Interviewer: The target is an HPt domain-containing protein from Flavobacteriaceae, with this sequence: MEQPNLNYVHKLADGNTEFLNQFISIIKSEFPEENETYINAVNAKDNKASAEIVHKLKHKFNILGLEKAYGLAVTYEEQLLKGTYDLHTEFKLILEKITTYLKTI

The starting antibody Fv is: VH: EVQLVQSGAEVKKPGESLRISCKGSGYDFSSRFIEWVRQMPGKGLEWMGDIYAERNTITYSPSFQGHVTISADKSISTAYLQWSSLKASDTAMYYCARKNRNFPLAFAYWGQGTLVTVSS VL: DIVMTQTPLSLPVTPGEPASISCKSSQSLFFDILGLEMLTWYLQKPGQSPQLLIYWASNRLSGVPDRFSGSGSGTDFTLKISRVEAEDVGVYYCQNNFIWHPTFGQGTKLEIK

This is the structural model for those sequences.
């Protein structure tokens, strides 16, 4: 099972410690708000809003090295546009894993 | 001045092993990724993978995973690309490259290339 | 991996005339956290290593002549040379820098006819 990590962020920063820390801070600041937006959109059954926030969240999965989660999010985004929420439980578990990980960094 | 200097051209036979090198100077070698790029004769550029020597973090392109080994020796500021058993299809120019600090992800510094010829 | 498709693959040009090279990606290269298009252009002159020309789709590296310009967003990008000179001969590559595995286009060989 894949685990969140900072390998991609390290590639982006390429030895610039100040940039690395700022980038991590941005992720930590944005993710909780995006997570809340996701829950609210899904609870409202707003297909467009749900797909839009999943689109944003999948990029954070990529940044955090979660390749399988990214692939699931691509599929889920398409399903949400059609009003299908079948991957919600699995997607929420990924968000919880990220929430826990961000507290450790 | 940042420089990447690669080892000299190689002529090999199929089945032989080979390790080529890329020595970095003018910067803190272990704190930067070294990228490897293949260019087959008459063909385009292909990213092979990279290494971050400080943590020994290695990433391979799916096309090259299991076919080559990337490594580094940070004590001598050198990255390596290695084959355990060369094939004729490994005939190519191999470049090492490094990103620019100010333009993340763009390959701003390139070695001169190492021509590897594998033929019977 | 993101597939990068360049057209044309061969581009014969009369000196002094403009040239245009297209690069299309299989996925958007817009990196929303940075607000940047993660697309890079390189020139490989005959017998030389590649050299960086354009980063972030439209930013010229210092020392690159202003006749070179990059544009585009999302999945569609263009490199233009307003007036081709003999020294511009070589192979031009676009490169995706968006995800884990940077990938190159096939290359466009620019030649003087």
């Amino acid at each position: 099972m894949e685990q969140p990590n900072l390998n991609y962020v390290h590639k982006l920063a390429d030895g610039n410690t100040e940039f690395l820390n700022q980038f991590i801070s941005i992720i930590k600041s944005e993710f909780p708000e995006e997570n809340e937006t996701y829950i609210n959109a899904v609870n409202a059954k707003d297909n467009k809003a749900s797909a839009e926030i999943v689109h944003k969240l999948k990029h954070k999965f990529n940044i955090l090295g979660l390749e399988k989660a990214y692939g699931l999010a691509v599929t889920y985004e398409e399903q949400l546009l059609k009003g299908t929420y079948d991957l919600h439980t699995e997607f929420k578990l990924i968000l919880e894993k990220i929430t826990t990980y961000l507290k450790t960094i | 001045e940042v420089q990447l200097v690669q080892s000299g051209a190689e002529v090999k036979k199929p089945g032989e092993s080979l390790r080529i090198s890329c020595k970095g100077s003018g910067y803190d070698f272990s704190s930067r990724f070294i990228e490897w790029v293949r260019q087959m004769p008459g063909k385009g550029l292909e990213w092979m993978g990279d290494i971050y020597a400080e943590r020994n973090t290695i990433t391979y392109s799916p096309s090259f995973q299991g076919h080559v080994t990337i490594s580094a020796d940070k004590s001598i500021s050198t990255a390596y690309l290695q084959w355990s058993s060369l094939k004729a299809s490994d005939t190519a120019m191999y470049y090492c490259a490094r990103k620019n600090r100010n333009f993340p992800l763009a390959f701003a510094y390139w070695g001169q290339g190492t021509l590897v010829t594998v033929s019977s | 991996d993101i597939v990068m498709t360049q057209t044309p693959l061969s581009l014969p040009v009369t000196p002094g005339e403009p040239a245009s090279i297209s690069c299309k990606s299989s996925q958007s290269l817009f990196f929303d956290i940075l607000g940047l298009e993660m697309l890079t252009w390189y020139l490989q002159k005959p017998g030389q290593s590649p050299q960086l020309l354009i980063y972030w789709a439209s930013n010229r590296l210092s020392g690159v002549p202003d006749r070179f310009s990059g544009s585009g967003s999302g999945t569609d990008f263009t490199l233009k040379i307003s007036r081709v000179e003999a020294e511009d001969v070589g192979v031009y590559y676009c490169q995706n820098n968006f995800i884990w595995h940077p990938t190159f286009g096939q290359g466009t060989k620019l030649e003087i006819k």

Designer: Every structure and effect on binding here comes from a prediction model, so each is presumably a reasonable guess, but none is a measurement.

Interviewer: Numbering sequentially along the antibody's heavy chain (HC) and light chain (LC), how does HC T57I/P104K do?

Designer: It outperforms the start in silico and becomes the running best. The starting antibody has no reliable placement on the target, whereas this mutant does. HC I57, in CDR-H2, rests against the target's N7 and H10, while HC K104, in CDR-H3, makes no consistent contact. Isoleucine's larger nonpolar surface may help, but the two substitutions can't be separated.

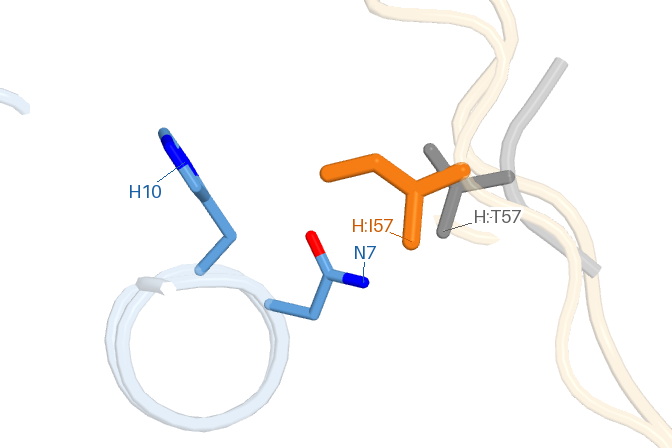
HC T57I beside target N7 and H10, with the old side chain gray, the new one orange and target residues blue. Each close-up shows one of several predicted models, with close polar atoms joined by dashes; the text goes by what most predictions agree on, which may be fewer bonds.

Interviewer: What about HC F103H with LC F31P?

Designer: That underperforms the running best in silico. HC F103 has no regular partner, but LC F31, in CDR-L1, lies against the target's L12, F23 and I63. The mutant can't be placed reliably, plausibly because proline fails to cover that hydrophobic patch as an aromatic ring does.

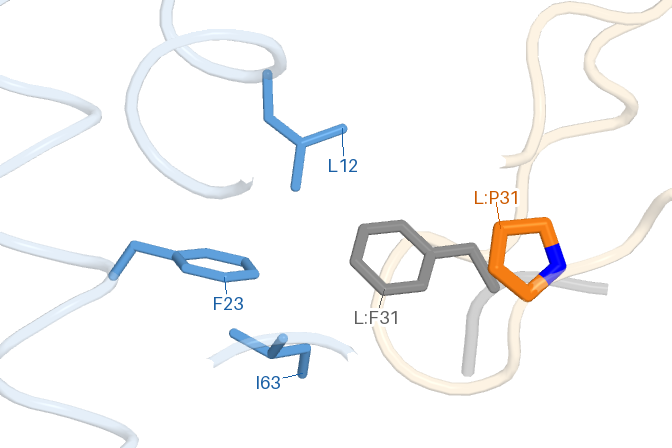
LC F31P with target L12, F23 and I63.

Interviewer: And HC T59D with LC I99V?

Designer: It comes out about level in silico and isn't kept. HC T59, in CDR-H2, touches and hydrogen-bonds to the target's K11, and aspartate forms a salt bridge instead. At LC position 99, in CDR-L3, either side chain only grazes the target's Y8 and N62.

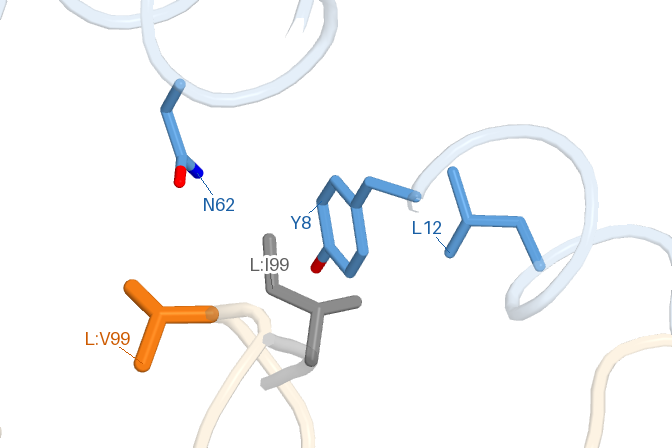
LC I99V with target Y8, L12 and N62.

Interviewer: How does HC I57L/K99D/R101H fare?

Designer: It underperforms badly in silico. In the running best, HC I57 meets the target's N7 and H10, while in CDR-H3, K99 lies against target D14 and R101 skims target G15 and N16. The mutant has no dependable pose. An aspartate beside D14 could repel it, though the other substitutions may contribute.

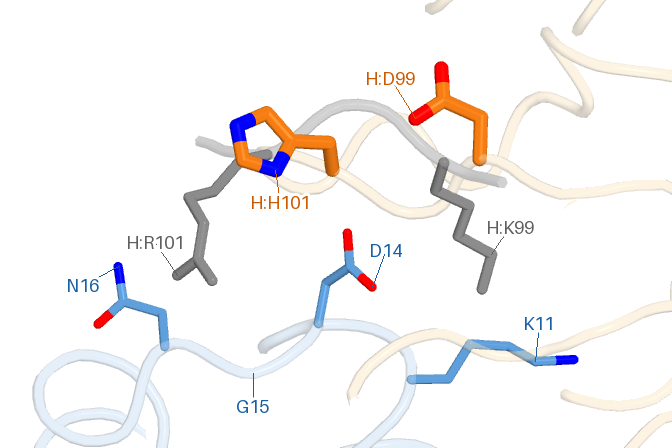
HC K99D/R101H with target K11, D14, G15 and N16.

Interviewer: What does HC K99A do alone?

Designer: It outperforms the running best in silico and is carried forward. Alanine hardly reaches the target's D14, where lysine makes close contact. However, HC E35 gains a salt bridge to target K11, HC R101 a backbone hydrogen bond to D14, and LC I33 contact with target I26, while HC F33, I57 and T59 give up contacts. Removing the long, charged side chain may let its neighbors settle better.

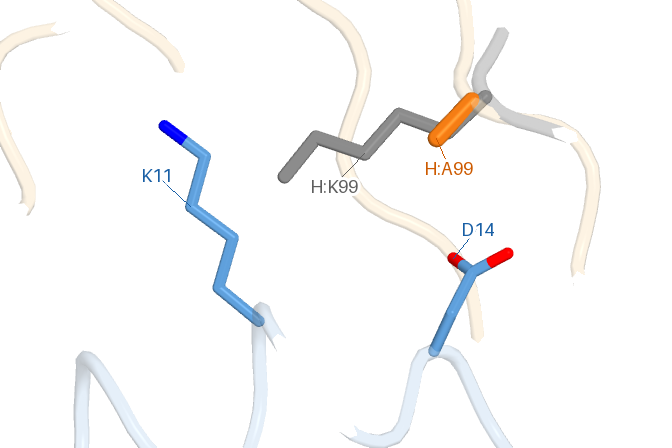
HC K99A with target K11 and D14.

Interviewer: What happens with HC R32H/A99P?

Designer: The result is roughly a tie in silico, so the running best stays. HC R32, in CDR-H1, forms a salt bridge with the target's D14 and hydrogen-bonds to its backbone. Histidine keeps the backbone bond and replaces the bridge with a hydrogen bond. Proline lies against D14 more fully than alanine, without a net gain for the pair.

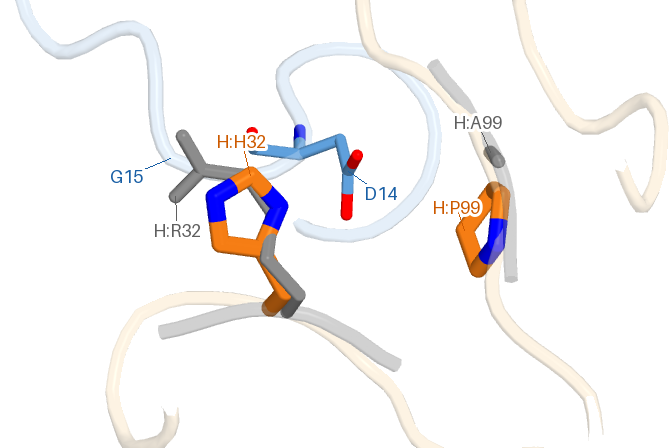
HC R32H/A99P with target D14 and G15.

Interviewer: And HC S31N/E35Q/D50K?

Designer: This mutant underperforms by a wide margin in silico and has no trustworthy placement. HC S31 only brushes the target, but E35 in CDR-H1 and D50 in CDR-H2 both form salt bridges with target K11. Neutralizing one acid and reversing the other's charge probably spoils that lysine's site.

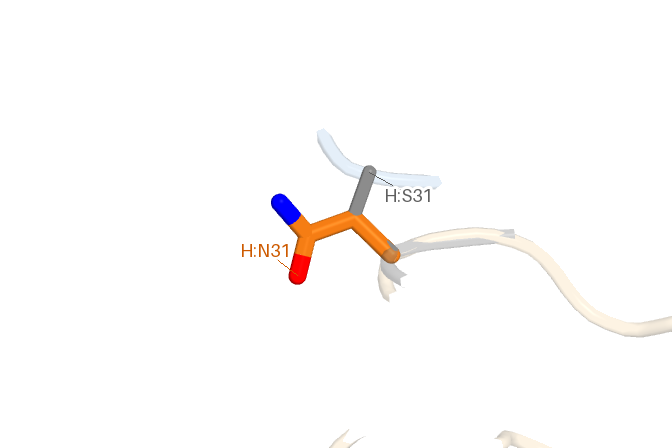
HC S31N laid onto the earlier design's pose, with no target residue near enough to draw.

Interviewer: How about HC S31Q with LC D32P?

Designer: In silico, it underperforms. Glutamine, like serine, just skims the target's D14 and G15. LC D32, in CDR-L1, has no consistent partner, whereas proline meets target H59. LC I33 gains contacts too, but HC R101 loses its backbone bond to D14 and its contact with target N16. Proline may reshape its loop and shift the fit elsewhere.

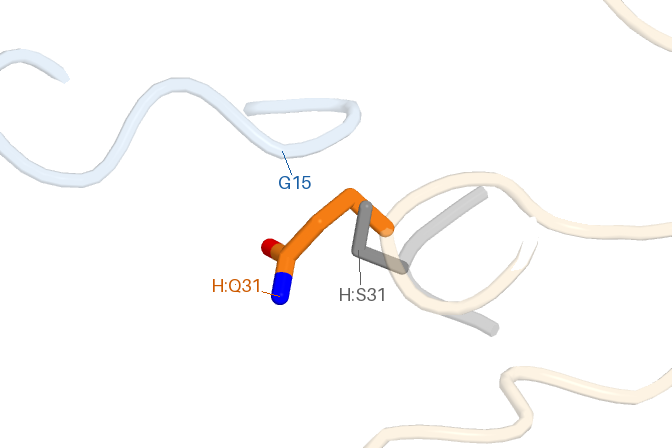
HC S31Q with target G15.

Interviewer: What comes of HC S30T with LC W100Y?

Designer: It outperforms in silico, and both substitutions join the running best. In CDR-L3, tryptophan lies against the target's Y8 and E67, while tyrosine lies along N7, Y8 and K11. LC F98 also gains a backbone hydrogen bond to target N62. HC position 30 makes no regular contact either way, so the smaller aromatic ring seems the likelier cause, though it isn't tested alone.

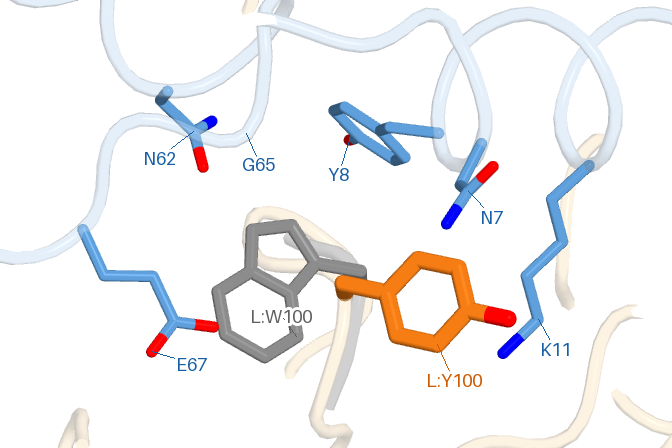
LC W100Y with target N7, Y8, K11, N62 and E67.

Interviewer: And LC F31H by itself?

Designer: It underperforms the running best in silico. Phenylalanine spans the target's Y8, L12, F23 and I63, and histidine retains only I63. Nearby, LC I33 loses target I26. As a lone substitution, this is good evidence that the patch prefers a large nonpolar ring to a smaller, polar one.

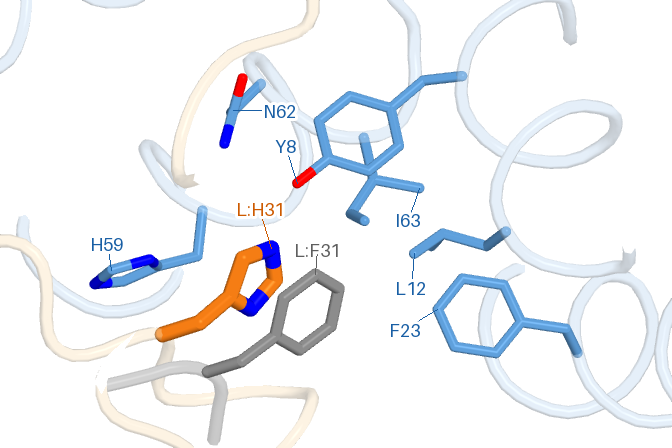
LC F31H with target Y8, L12, F23 and I63.

Interviewer: Where does HC R55N/R98D with LC I99Q land?

Designer: About even in silico, and it isn't adopted. HC R55, in CDR-H2, touches and hydrogen-bonds to the target's H10, and asparagine does neither. HC position 98 loses its faint contact with target D14, and LC Q99 only grazes target N62, where isoleucine rests against it. These contacts appear dispensable, unless the changes offset each other.

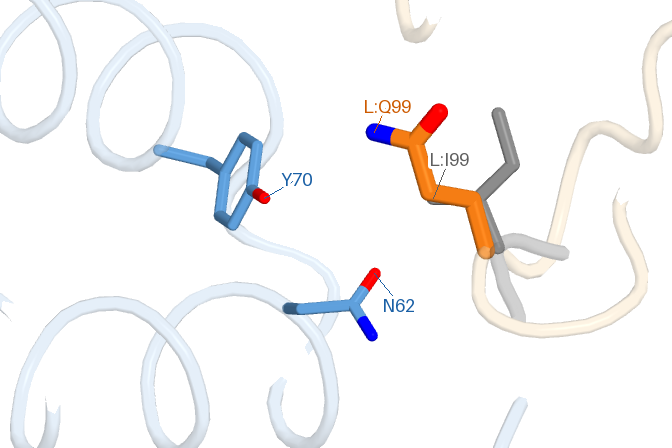
LC I99Q with target N62 and Y70.

Interviewer: What about HC R98E with LC D32R?

Designer: It underperforms sharply in silico. LC D32 just brushes the target's H59, while arginine forms a salt bridge with target E30 but also approaches the positive K60. HC E98 loses arginine's slight contact with target D14. Since the previous mutant tolerates an acid at HC position 98, I suspect the light-chain arginine, whose repulsion may outweigh its new bridge.

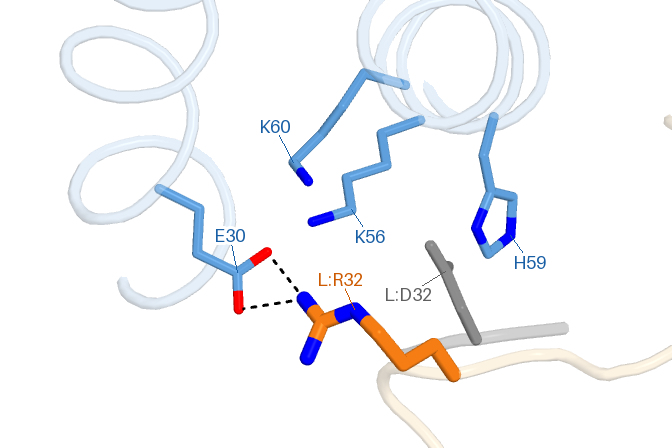
LC D32R with target E30, K56, H59 and K60.

Interviewer: How does HC D50Y do?

Designer: That substitution underperforms in silico. Tyrosine still lies against the target's K11, but aspartate's salt bridge is gone, and LC F98 loses its backbone bond to target N62. New hydrogen bonds elsewhere don't make up the difference, which suggests that K11 needs an opposite charge here.

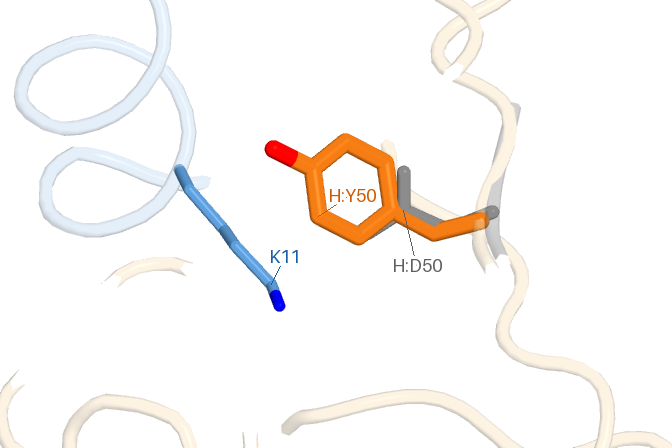
HC D50Y with target K11.

Interviewer: And LC F98D/Y100H?

Designer: It underperforms heavily in silico. LC F98 rests on the target's H59 and Y70, and its backbone hydrogen-bonds to Y8 and N62; aspartate holds none of these. LC H100 keeps target Y8 and bonds to N62, but lacks tyrosine's contacts with N7 and K11. Losing so much aromatic surface from CDR-L3 is the probable cost.

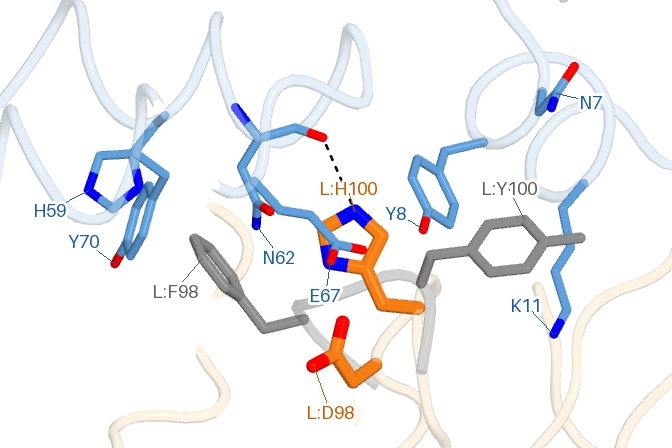
LC F98D/Y100H with target N7, Y8, K11, H59, N62 and Y70.

Interviewer: What does HC S31L/E35R/A99E give?

Designer: A mutant that underperforms in silico. HC position 31 stays at the fringe. Arginine replaces the E35 salt bridge with a positive charge near the target's K11, and glutamate brings a negative charge against target D14, which alanine scarcely reaches. Either repulsion could account for the result.

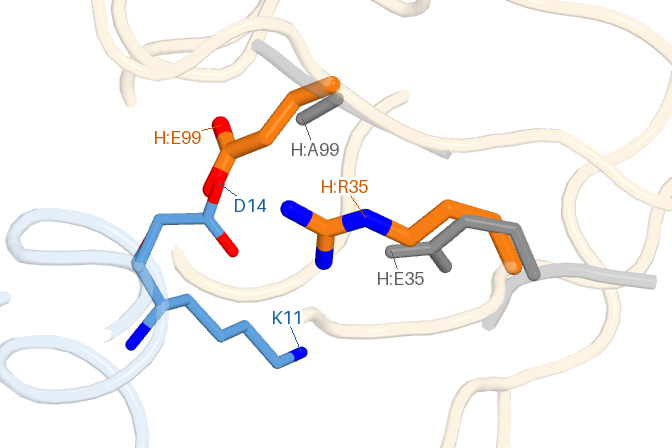
HC E35R/A99E with target K11 and D14.

Interviewer: How about HC R32K/R101Y with LC I99T?

Designer: It outperforms in silico and becomes the running best. HC K32 preserves arginine's interactions with the target's D14. HC Y101 keeps the backbone bond to D14 and the contacts with D14 and N16, and adds target A13 and F19. LC T99 meets target N62 more lightly than isoleucine does. The tyrosine's added nonpolar contact is a plausible explanation, but no mutant isolates it.

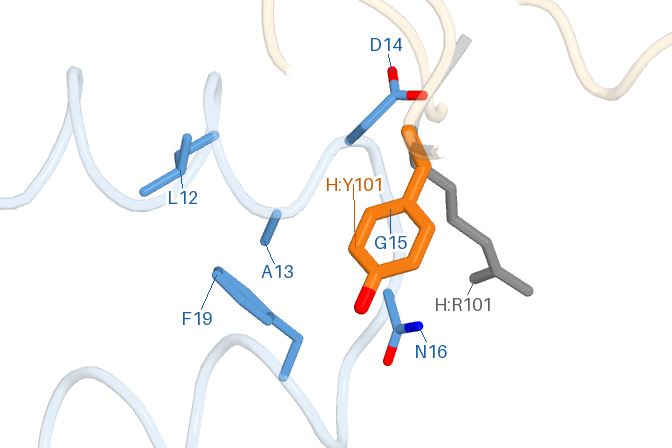
HC R101Y with target A13, D14, N16 and F19.

Interviewer: And HC L105S with LC T99Y?

Designer: In silico, it underperforms by a long way. HC L105, in CDR-H3, nestles against the target's Y8, K11 and L12, whereas serine merely grazes L12. LC Y99 reaches target N62 and Y70 more fully than threonine, but LC F98 loses Y70. Both the missing leucine and competition between the rings may matter.

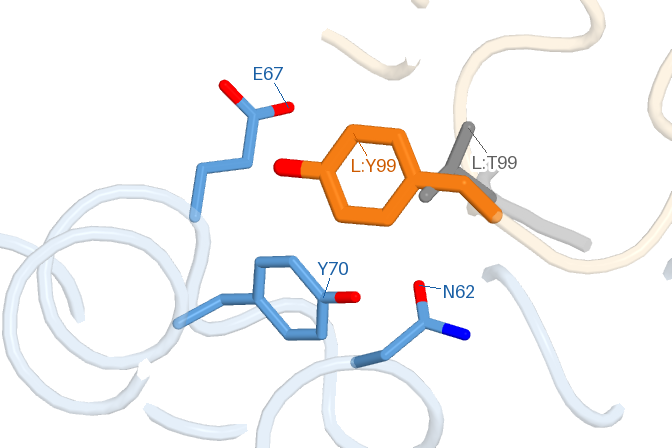
LC T99Y with target N62, E67 and Y70.

Interviewer: What happens with HC E35I/Y101K/L105M?

Designer: It underperforms severely in silico. Isoleucine forfeits the salt bridge to the target's K11, lysine loses tyrosine's hold on target A13, D14, N16 and F19, and methionine keeps target K11 and L12 but misses Y8. Any of these losses could contribute.

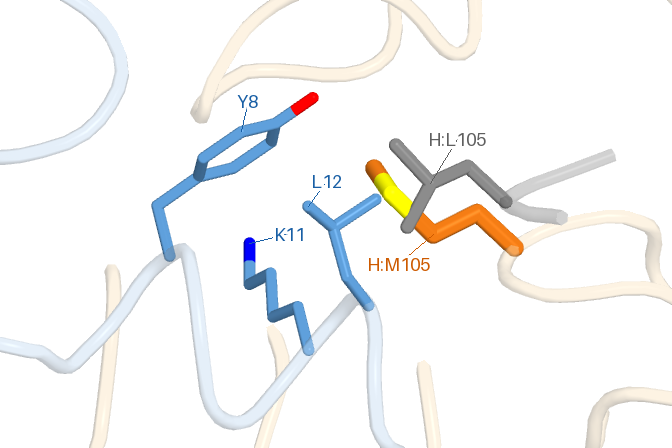
HC L105M with target Y8, K11 and L12.

Interviewer: Which design is best overall?

Designer: The one carrying HC S30T/R32K/T57I/K99A/R101Y/P104K and LC I99T/W100Y. It far outperforms the start in silico, with a confidently predicted interface. Its sequence is: VH: EVQLVQSGAEVKKPGESLRISCKGSGYDFTSKFIEWVRQMPGKGLEWMGDIYAERNIITYSPSFQGHVTISADKSISTAYLQWSSLKASDTAMYYCARANYNFKLAFAYWGQGTLVTVSS VL: DIVMTQTPLSLPVTPGEPASISCKSSQSLFFDILGLEMLTWYLQKPGQSPQLLIYWASNRLSGVPDRFSGSGSGTDFTLKISRVEAEDVGVYYCQNNFTYHPTFGQGTKLEIK

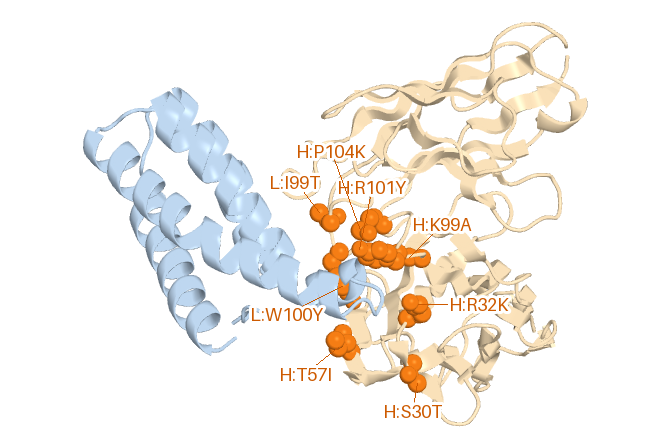
The final complex, with the target pale blue, the binder pale orange and side chains that differ from the start as orange spheres.

Interviewer: So what does this target want from a binder?

Designer: The predictions favor matched charges beside a broad nonpolar contact. That means acids at HC positions 35 and 50 for the target's K11, and a hydrogen-bond donor, such as lysine or arginine, at HC position 32 for target D14. Next to D14, a small, neutral residue suits HC position 99.

They also favor phenylalanine at LC position 31 over the target's Y8, L12, F23 and I63, with LC I33, LC L34 and HC L105 extending the nonpolar cover. Aromatic rings fit around it: HC Y101 toward target F19, LC F98 on target H59 and Y70, and LC Y100 along target N7, Y8 and K11. Only HC D50, HC A99 and LC F31 are supported by lone substitutions; the rest is inferred from combined mutants and modelled contacts.

The predictions argue against placing like charges near the target's K11, D14 or K60, and against trading the central aromatic and leucine side chains for smaller, polar ones.